# Mutating a nanobody against a PadR domain protein

Our target was the transcription regulator PadR N-terminal domain-containing protein from Streptosporangiales.

Target sequence: MAPIRMTTSTIKVLEVLMDADSGDDMSVYGLDVVRKSSLGTGTVYPILSRLERIGWIRSHWDDSDTPGARRKFYALTGEGRAGIKEAFAARPGLVARRFAT

Starting nanobody, with each chain numbered sequentially: QVQLQESGGGLVQAGGSLRLSCTTSGFLSEYLSLSWFRQAPGEEREFVGRILVLSGYTRYADSVKGRFTISRDNAKNTFYLQMNSLKTEDTAVYYCAAKRMLDLKDYWGQGTQVTVSS

Structure prediction before any mutation:
Amino acid sequence: MAPIRMTTSTIKVLEVLMDADSGDDMSVYGLDVVRKSSLGTGTVYPILSRLERIGWIRSHWDDSDTPGARRKFYALTGEGRAGIKEAFAARPGLVARRFAT
Amino acid sequence: QVQLQESGGGLVQAGGSLRLSCTTSGFLSEYLSLSWFRQAPGEEREFVGRILVLSGYTRYADSVKGRFTISRDNAKNTFYLQMNSLKTEDTAVYYCAAKRMLDLKDYWGQGTQVTVSS
Repeated sequence: MAPIRMTTSTIKVLEVLMDADSGDDMSVYGLDVVRKSSLGTGTVYPILSRLERIGWIRSHWDDSDTPGARRKFYALTGEGRAGIKEAFAARPGLVARRFAT
Repeated sequence: QVQLQESGGGLVQAGGSLRLSCTTSGFLSEYLSLSWFRQAPGEEREFVGRILVLSGYTRYADSVKGRFTISRDNAKNTFYLQMNSLKTEDTAVYYCAAKRMLDLKDYWGQGTQVTVSS
């Protein structure tokens, strides 16, 4: 059993994190995960918290000189990349059927 | 045996439009993301745009923003690149790519030539 349930919402969050990981930035702000996943903050932030607790992502504060509230960046860890691959490989029929229709 | 095949390339005048198609051998829902890349002669392959399959979020290279749009037809296992307001610098071989959810590997088509004449 994967250390996190692979719900539709969790996979949407992981889509965004994996897309950021494949780009030059490799990290993404929490509010950008909300926007890009088409989920609400009340769904995204608990998922990010659970992913961080299991070690699949890490966060760090944006310490730029930008005025306003500090923002967190999120990025996949090596453990996260491995865990995602293992979770999808363990349930290939679930992954394929989950997004059909 | 993932297979992607581009079609719809050709010659078009600057300012014109062209729609590329990419047909996959399986359901589009098997993929995490669907992307377009292009490569001009003597240049490295460059990112054009991507759609995240589950959320529908799209992003594009700055050079094509506002002119190119990705769409899809799940029933046909096909996704598209609509190219409007074409410029001579859009001339390239266009490749589709898809990241398979099962193995997280990228799979590529063989490319289709787009030539924009002045």

All the structures and binding outcomes here were computed, and none was measured.

## Round 1: S29D

We began with S29D, which left the nanobody about as likely to bind, by the model. Ser29, in the binder's CDR1 loop, had rested against target Phe99, and aspartate touched neighbouring Ala100 instead. Binder Leu32 also traded target Glu15 for Phe88. The starting sequence remained the working design.

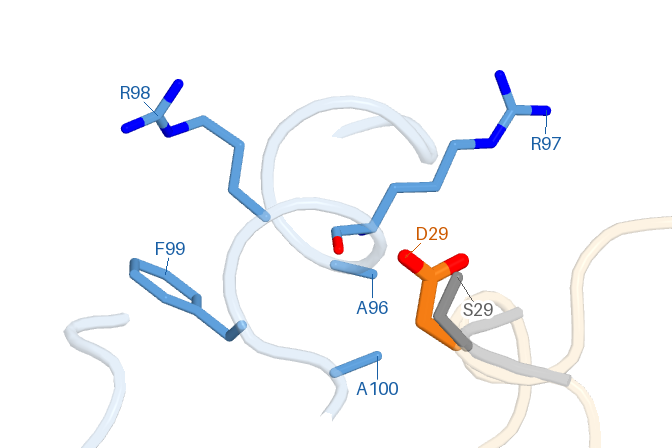
S29D near target Phe99 and Ala100, with the old side chain gray, the new one orange and the target's residues blue. Here and below, any dashes link polar atoms that lie close in one sampled model; the description keeps to bonds found in a majority of the models.

## Round 2: R50Y+Y57R

Next came R50Y+Y57R, a far poorer predicted binder. In CDR2, Arg50 had formed a salt bridge with target Asp19, and Tyr57 had leaned on target Lys36. The model could not place the variant reliably. Removing a charge pair and bringing arginine near a lysine could each have hurt.

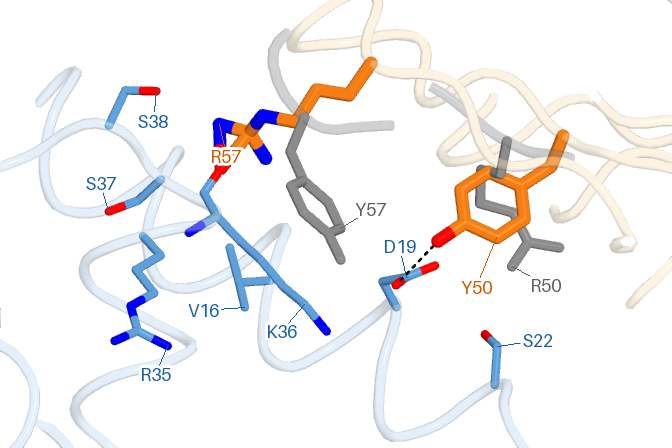
R50Y+Y57R, with target Asp19 and Lys36.

## Round 3: Y57R+M101Y

Y57R+M101Y was predicted to bind much worse. Besides changing the partner of target Lys36 again, it replaced Met101 in CDR3, which had nestled against target Phe88, Val95 and Phe99. Flexible methionine may have suited that greasy patch better than a rigid ring, but no dependable structure emerged, and Y57R could have been responsible.

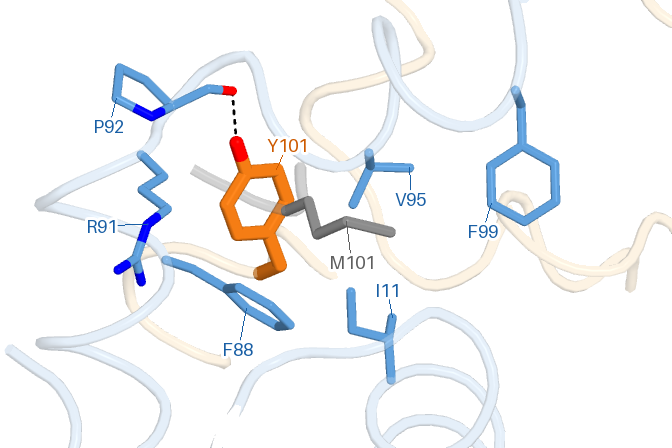
M101Y, with target Phe88, Val95 and Phe99.

## Round 4: L54D

The single mutation L54D made the design far less likely to bind, by the model. Leu54 in CDR2 had touched target Ile11, Lys12, Glu15 and Phe99, while its backbone hydrogen-bonded to Glu15. The new binding mode was uncertain, but aspartate presumably gave up nonpolar packing and put a negative charge beside that glutamate.

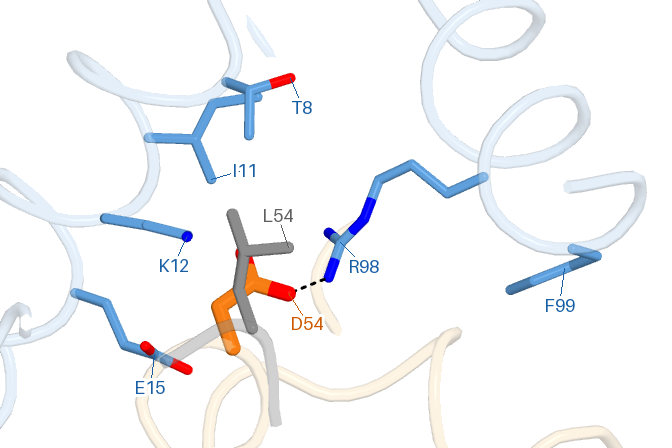
L54D among target Ile11, Lys12, Glu15 and Phe99.

## Round 5: L32R+Y57E

With L32R+Y57E, the design was far inferior by the score. Leu32 in CDR1 had lain against target Glu15 and Met18, and binder Tyr57 against target Lys36. You might have expected two new salt bridges, yet no convincing complex formed. Perhaps the charges could not repay the lost packing and the cost of shedding water.

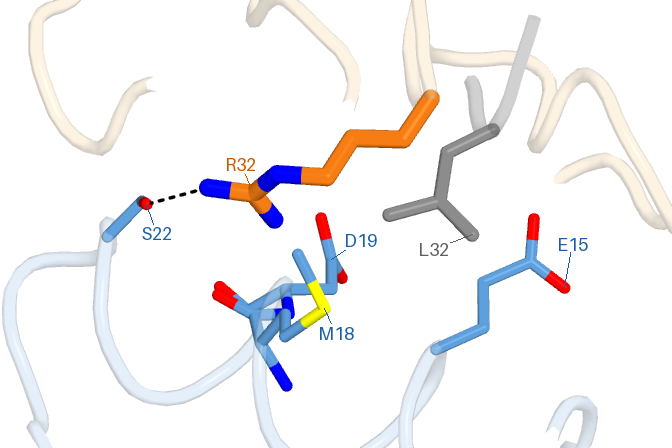
L32R, with target Glu15, Met18 and Asp19.

## Round 6: L52I+L54V

L52I+L54V gave a much poorer predicted binder. Both CDR2 leucines had gripped the helix around target Glu15, with Leu52 also reaching Val16 and Asp19 there. Isoleucine and valine are hydrophobic too, but they branch closer to the backbone. Shape may therefore have mattered, although there was no trustworthy pose to confirm it.

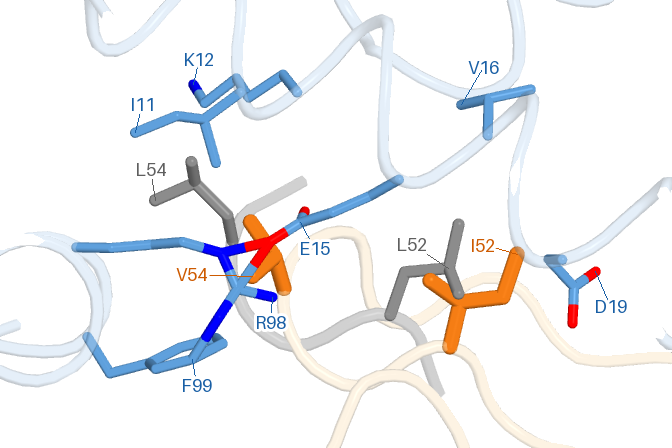
L52I+L54V, with target Ile11, Glu15, Val16 and Asp19.

## Round 7: L32E

On its own, L32E was predicted to bind far worse. It replaced the leucine touching target Glu15 and Met18, and the model no longer settled on a complex. A carboxylate was probably a poor neighbour for both an acid and a methionine. Variants with either charge at this position had now fared badly.

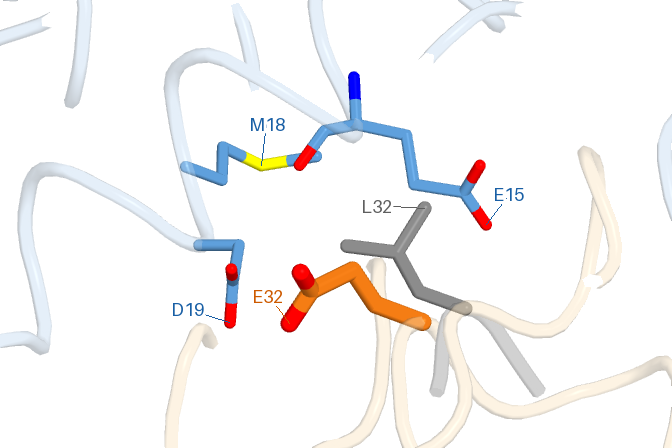
L32E beside target Glu15, Met18 and Asp19.

## Round 8: R50E+Y57D

R50E+Y57D was greatly inferior by the score. Where binder Arg50 had paired with target Asp19, Glu50 now brought like charges together. The nanobody shifted, and position 57 left target Lys36 for a salt bridge with Lys12, while binder Leu54 lost target Lys12 and Phe99. The new charge pair evidently did not compensate.

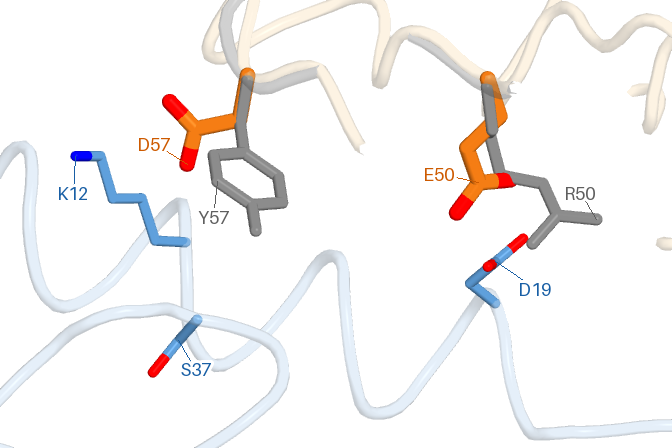
R50E+Y57D with target Lys12, Asp19 and Ser37, the old binder laid onto the new pose.

## Round 9: S55A+Y57F

S55A+Y57F was predicted to bind better and became the working design. Each mutation removed a hydroxyl from CDR2. Ala55 gave up serine's hydrogen bond to the backbone of target Lys36, but kept its own backbone bond to target Glu15 and its contact with Ser37. Binder Phe57 still lay against Lys36.

No new contact explained the gain. Having fewer polar groups to strip of water may have helped, but we could not credit either mutation alone.

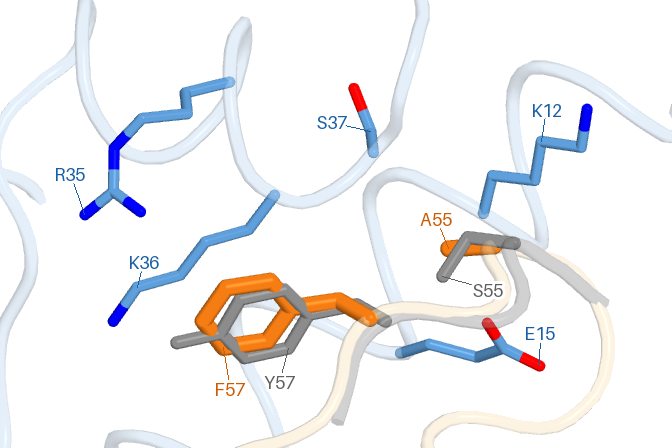
S55A+Y57F, with target Glu15, Lys36 and Ser37.

## Round 10: L52V

Against this new working design, L52V was a poorer predicted binder. The shorter side chain kept target Glu15 and Asp19 but no longer reached Val16. Binder Phe57 picked up Val16 and Asp19, while binder Ala55 and Leu104 lost target Ser37 and Ile84, respectively. Those losses may have outweighed the gains.

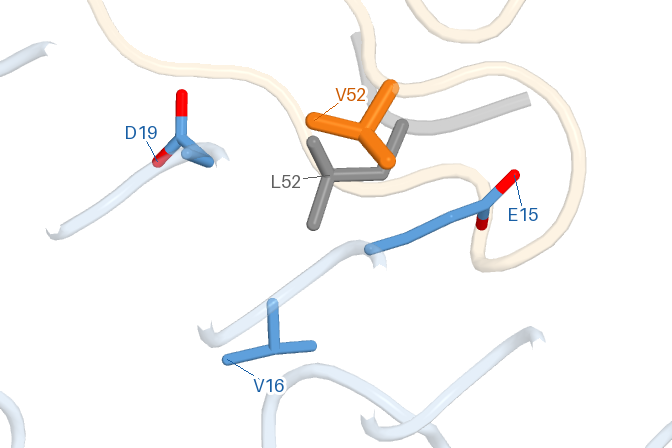
L52V facing target Glu15, Val16 and Asp19.

## Round 11: S29I+R59K

S29I+R59K came out about level by the score and was not kept. Binder Ser29 had only grazed target Val95 and Phe99, whereas isoleucine rested on Ala96 and Arg97. In CDR2, Lys59 lost arginine's salt bridge to target Asp19 and found no lasting partner. Either the effects cancelled or neither mattered much.

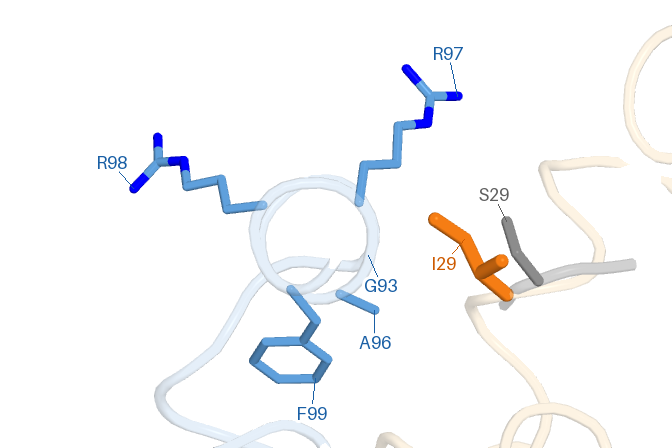
S29I near target Ala96, Arg97 and Phe99.

## Round 12: R50L+R59Y

By the model, R50L+R59Y was far less likely to bind. It removed both CDR2 arginines that had formed salt bridges with target Asp19, and the variant could not be placed with confidence. Since losing the Arg59 bridge had just been tolerated, Arg50, or some positive charge here, seemed the greater need.

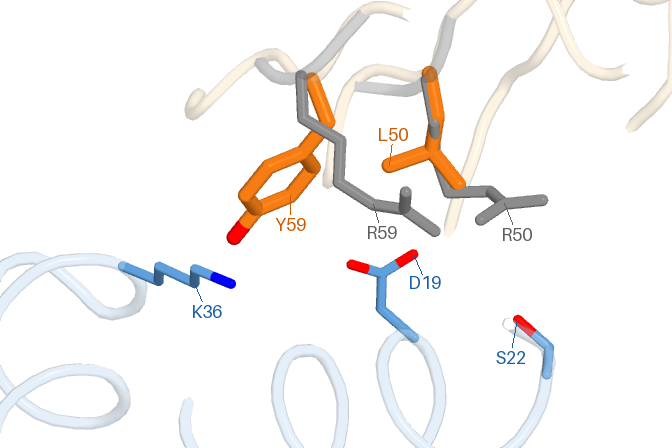
R50L+R59Y laid onto the earlier design's pose, with target Asp19, Ser22 and Lys36.

## Round 13: L54T+F57I

The pair L54T+F57I was predicted to bind worse. Binder Thr54 kept the backbone bond to target Glu15 and added another hydrogen bond to it, but lacked leucine's reach to Thr8 and Phe99. Binder Ile57 still met target Lys36, while Met101 and Leu102 in CDR3 lost target Val95 and Pro92, respectively. The extra hydrogen bond apparently could not offset the thinner packing.

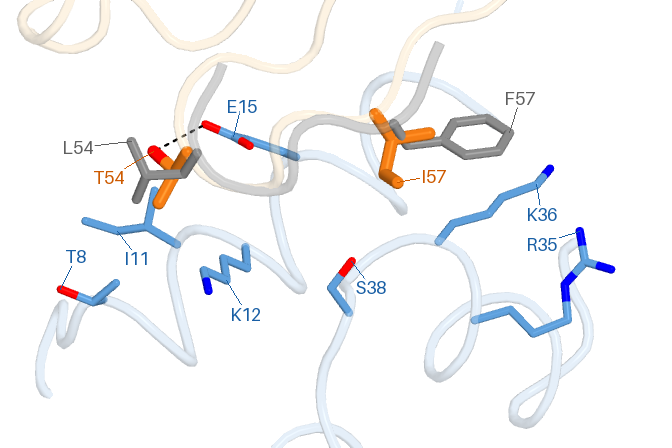
L54T+F57I, with target Thr8, Ile11, Glu15 and Lys36.

## Round 14: S29D

S29D returned, now on the S55A+Y57F background, and predicted binding was again essentially unchanged. Aspartate touched target Ala96, where serine had brushed Val95 and Phe99, and binder Leu102 moved from target Pro92 to Ala89. Position 29 looked permissive, and the working design stayed as it was.

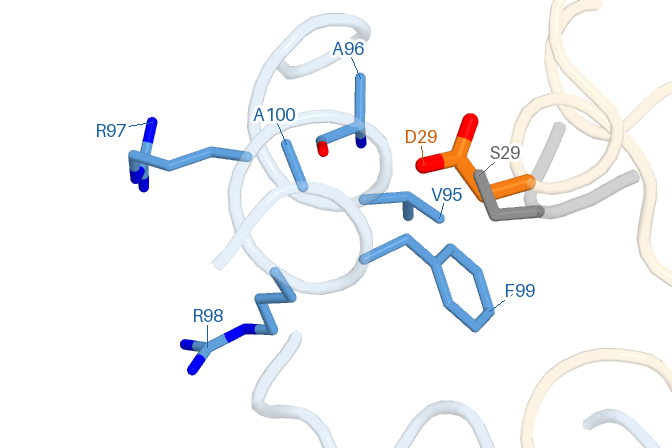
S29D near target Val95, Ala96 and Phe99.

## Round 15: E30H+L104T

E30H+L104T proved far inferior by the score. Leu104 in CDR3 had sat against target Met18, Ile84, Lys85 and Phe88, and the smaller, polar threonine held none of them. In CDR1, Glu30 had lacked a stable partner, and histidine only skimmed target Pro92. The nanobody shifted, and its Arg50 lost the bridge to target Asp19. Losing the leucine was the likelier cause, though it was not tested alone.

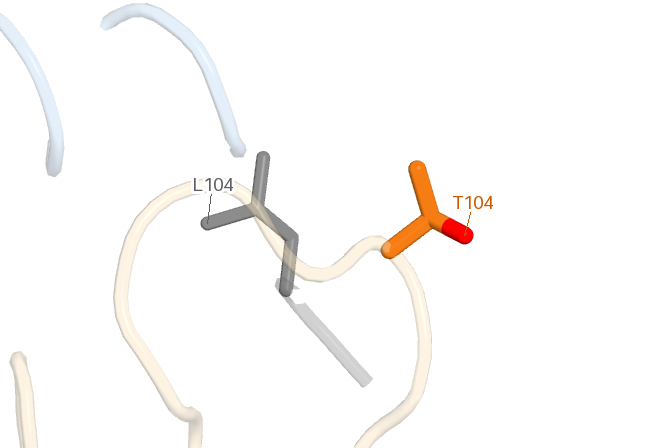
L104T, with the old binder laid onto the new pose and no target residue close enough to draw.

## Round 16: Y31F+L52A

Y31F+L52A made a better predicted binder and was carried forward. Neither ring at CDR1 position 31 made lasting contact with the target. Binder Ala52 kept only target Glu15, giving up Val16 and Asp19, and binder Phe57 now covered all three.

Alanine may have made room for that ring. Recall, though, that L52V gave Phe57 similar contacts and fared worse, so the contacts did not fully explain the gain, and Y31F may have contributed.

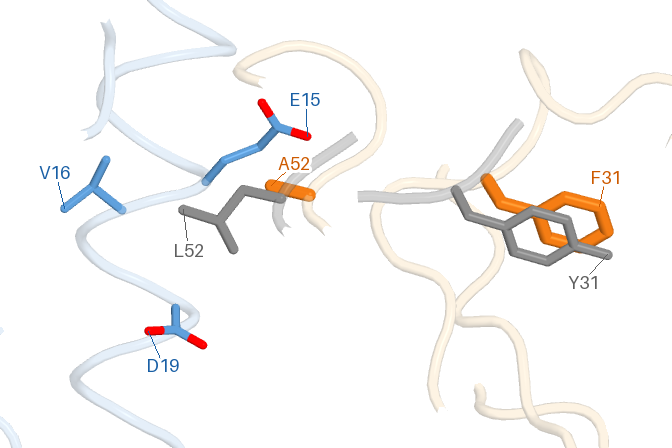
Y31F+L52A, with target Glu15, Val16 and Asp19.

## Round 17: R50N+L104E

After R50N+L104E, binding was much less likely, by the model. Binder Arg50 had only lightly touched target Asp19 and Ser22 in this working design, whereas Leu104 had pressed against target Ile84, Lys85 and Phe88. No reliable complex was found. A charge on that largely nonpolar patch was a plausible cause, though losing the arginine could also have counted.

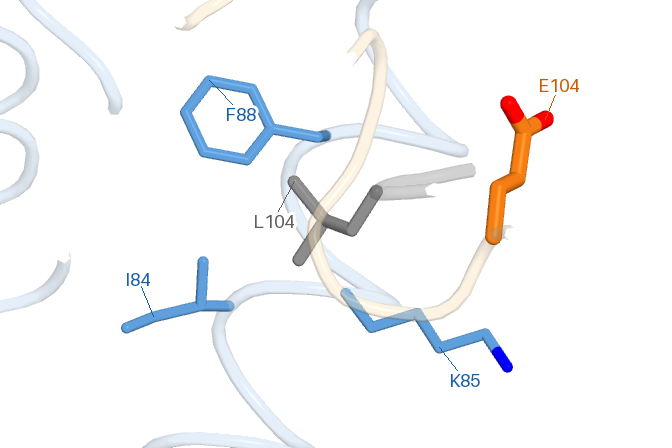
L104E laid onto the earlier design's pose, with target Ile84, Lys85 and Phe88.

## Round 18: S33Y

S33Y was superior by the score and joined the working design. Ser33 in CDR1 had made no consistent contact. Tyrosine reached target Glu15 and Asp19, lying against both and hydrogen-bonding to their backbone, and binder Ala55 regained target Ser37. Here the gain belonged to a single mutation, probably because the larger side chain spanned a gap that serine could not.

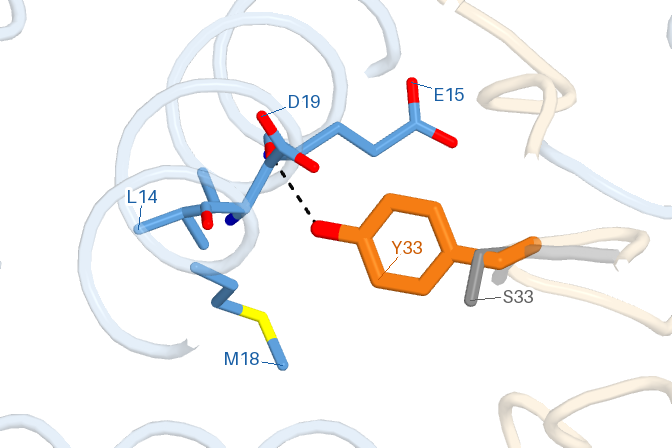
S33Y, with target Leu14, Glu15, Met18 and Asp19.

## Y31F+S33Y+L52A+S55A+Y57F

The best design overall combined the mutations from rounds 9, 16 and 18. It was predicted to bind far better than the starting nanobody, with a confidently modelled interface.

Final sequence: QVQLQESGGGLVQAGGSLRLSCTTSGFLSEFLYLSWFRQAPGEEREFVGRIAVLAGFTRYADSVKGRFTISRDNAKNTFYLQMNSLKTEDTAVYYCAAKRMLDLKDYWGQGTQVTVSS

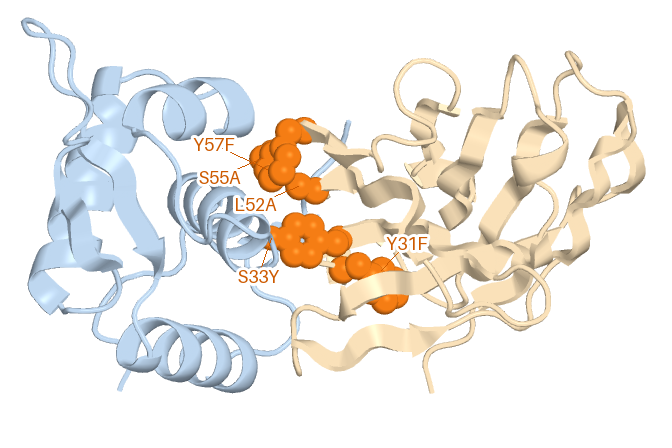
The whole final complex, with the target pale blue, the binder pale orange and the side chains that differ from the start as orange spheres.

So what did this target want from a binder? The predictions favored close cover of the helix bearing target Glu15 and Asp19. The backbone of binder residues 53 to 55 hydrogen-bonded to Glu15, and binder Arg50 and Arg59 paired with Asp19. Around them, the favored binder had tyrosine at 33, leucines at 32 and 54, and phenylalanine at 57 alongside alanines at 52 and 55, although those last three arrived only in paired mutations. In CDR3, the predictions favored keeping hydrophobic Met101, Leu102 and Leu104 against the surface around target Phe88. Binder position 29 accepted polar, acidic and nonpolar side chains alike.

What the predictions disfavored most clearly was an acid at binder position 32 or 54, and valine at 52 was a smaller setback. Every variant that replaced Arg50, charged position 57 or made position 104 polar also fared far worse, though always with a second mutation present. On the whole, the model favored keeping nonpolar packing over trading it for a new salt bridge or hydrogen bond.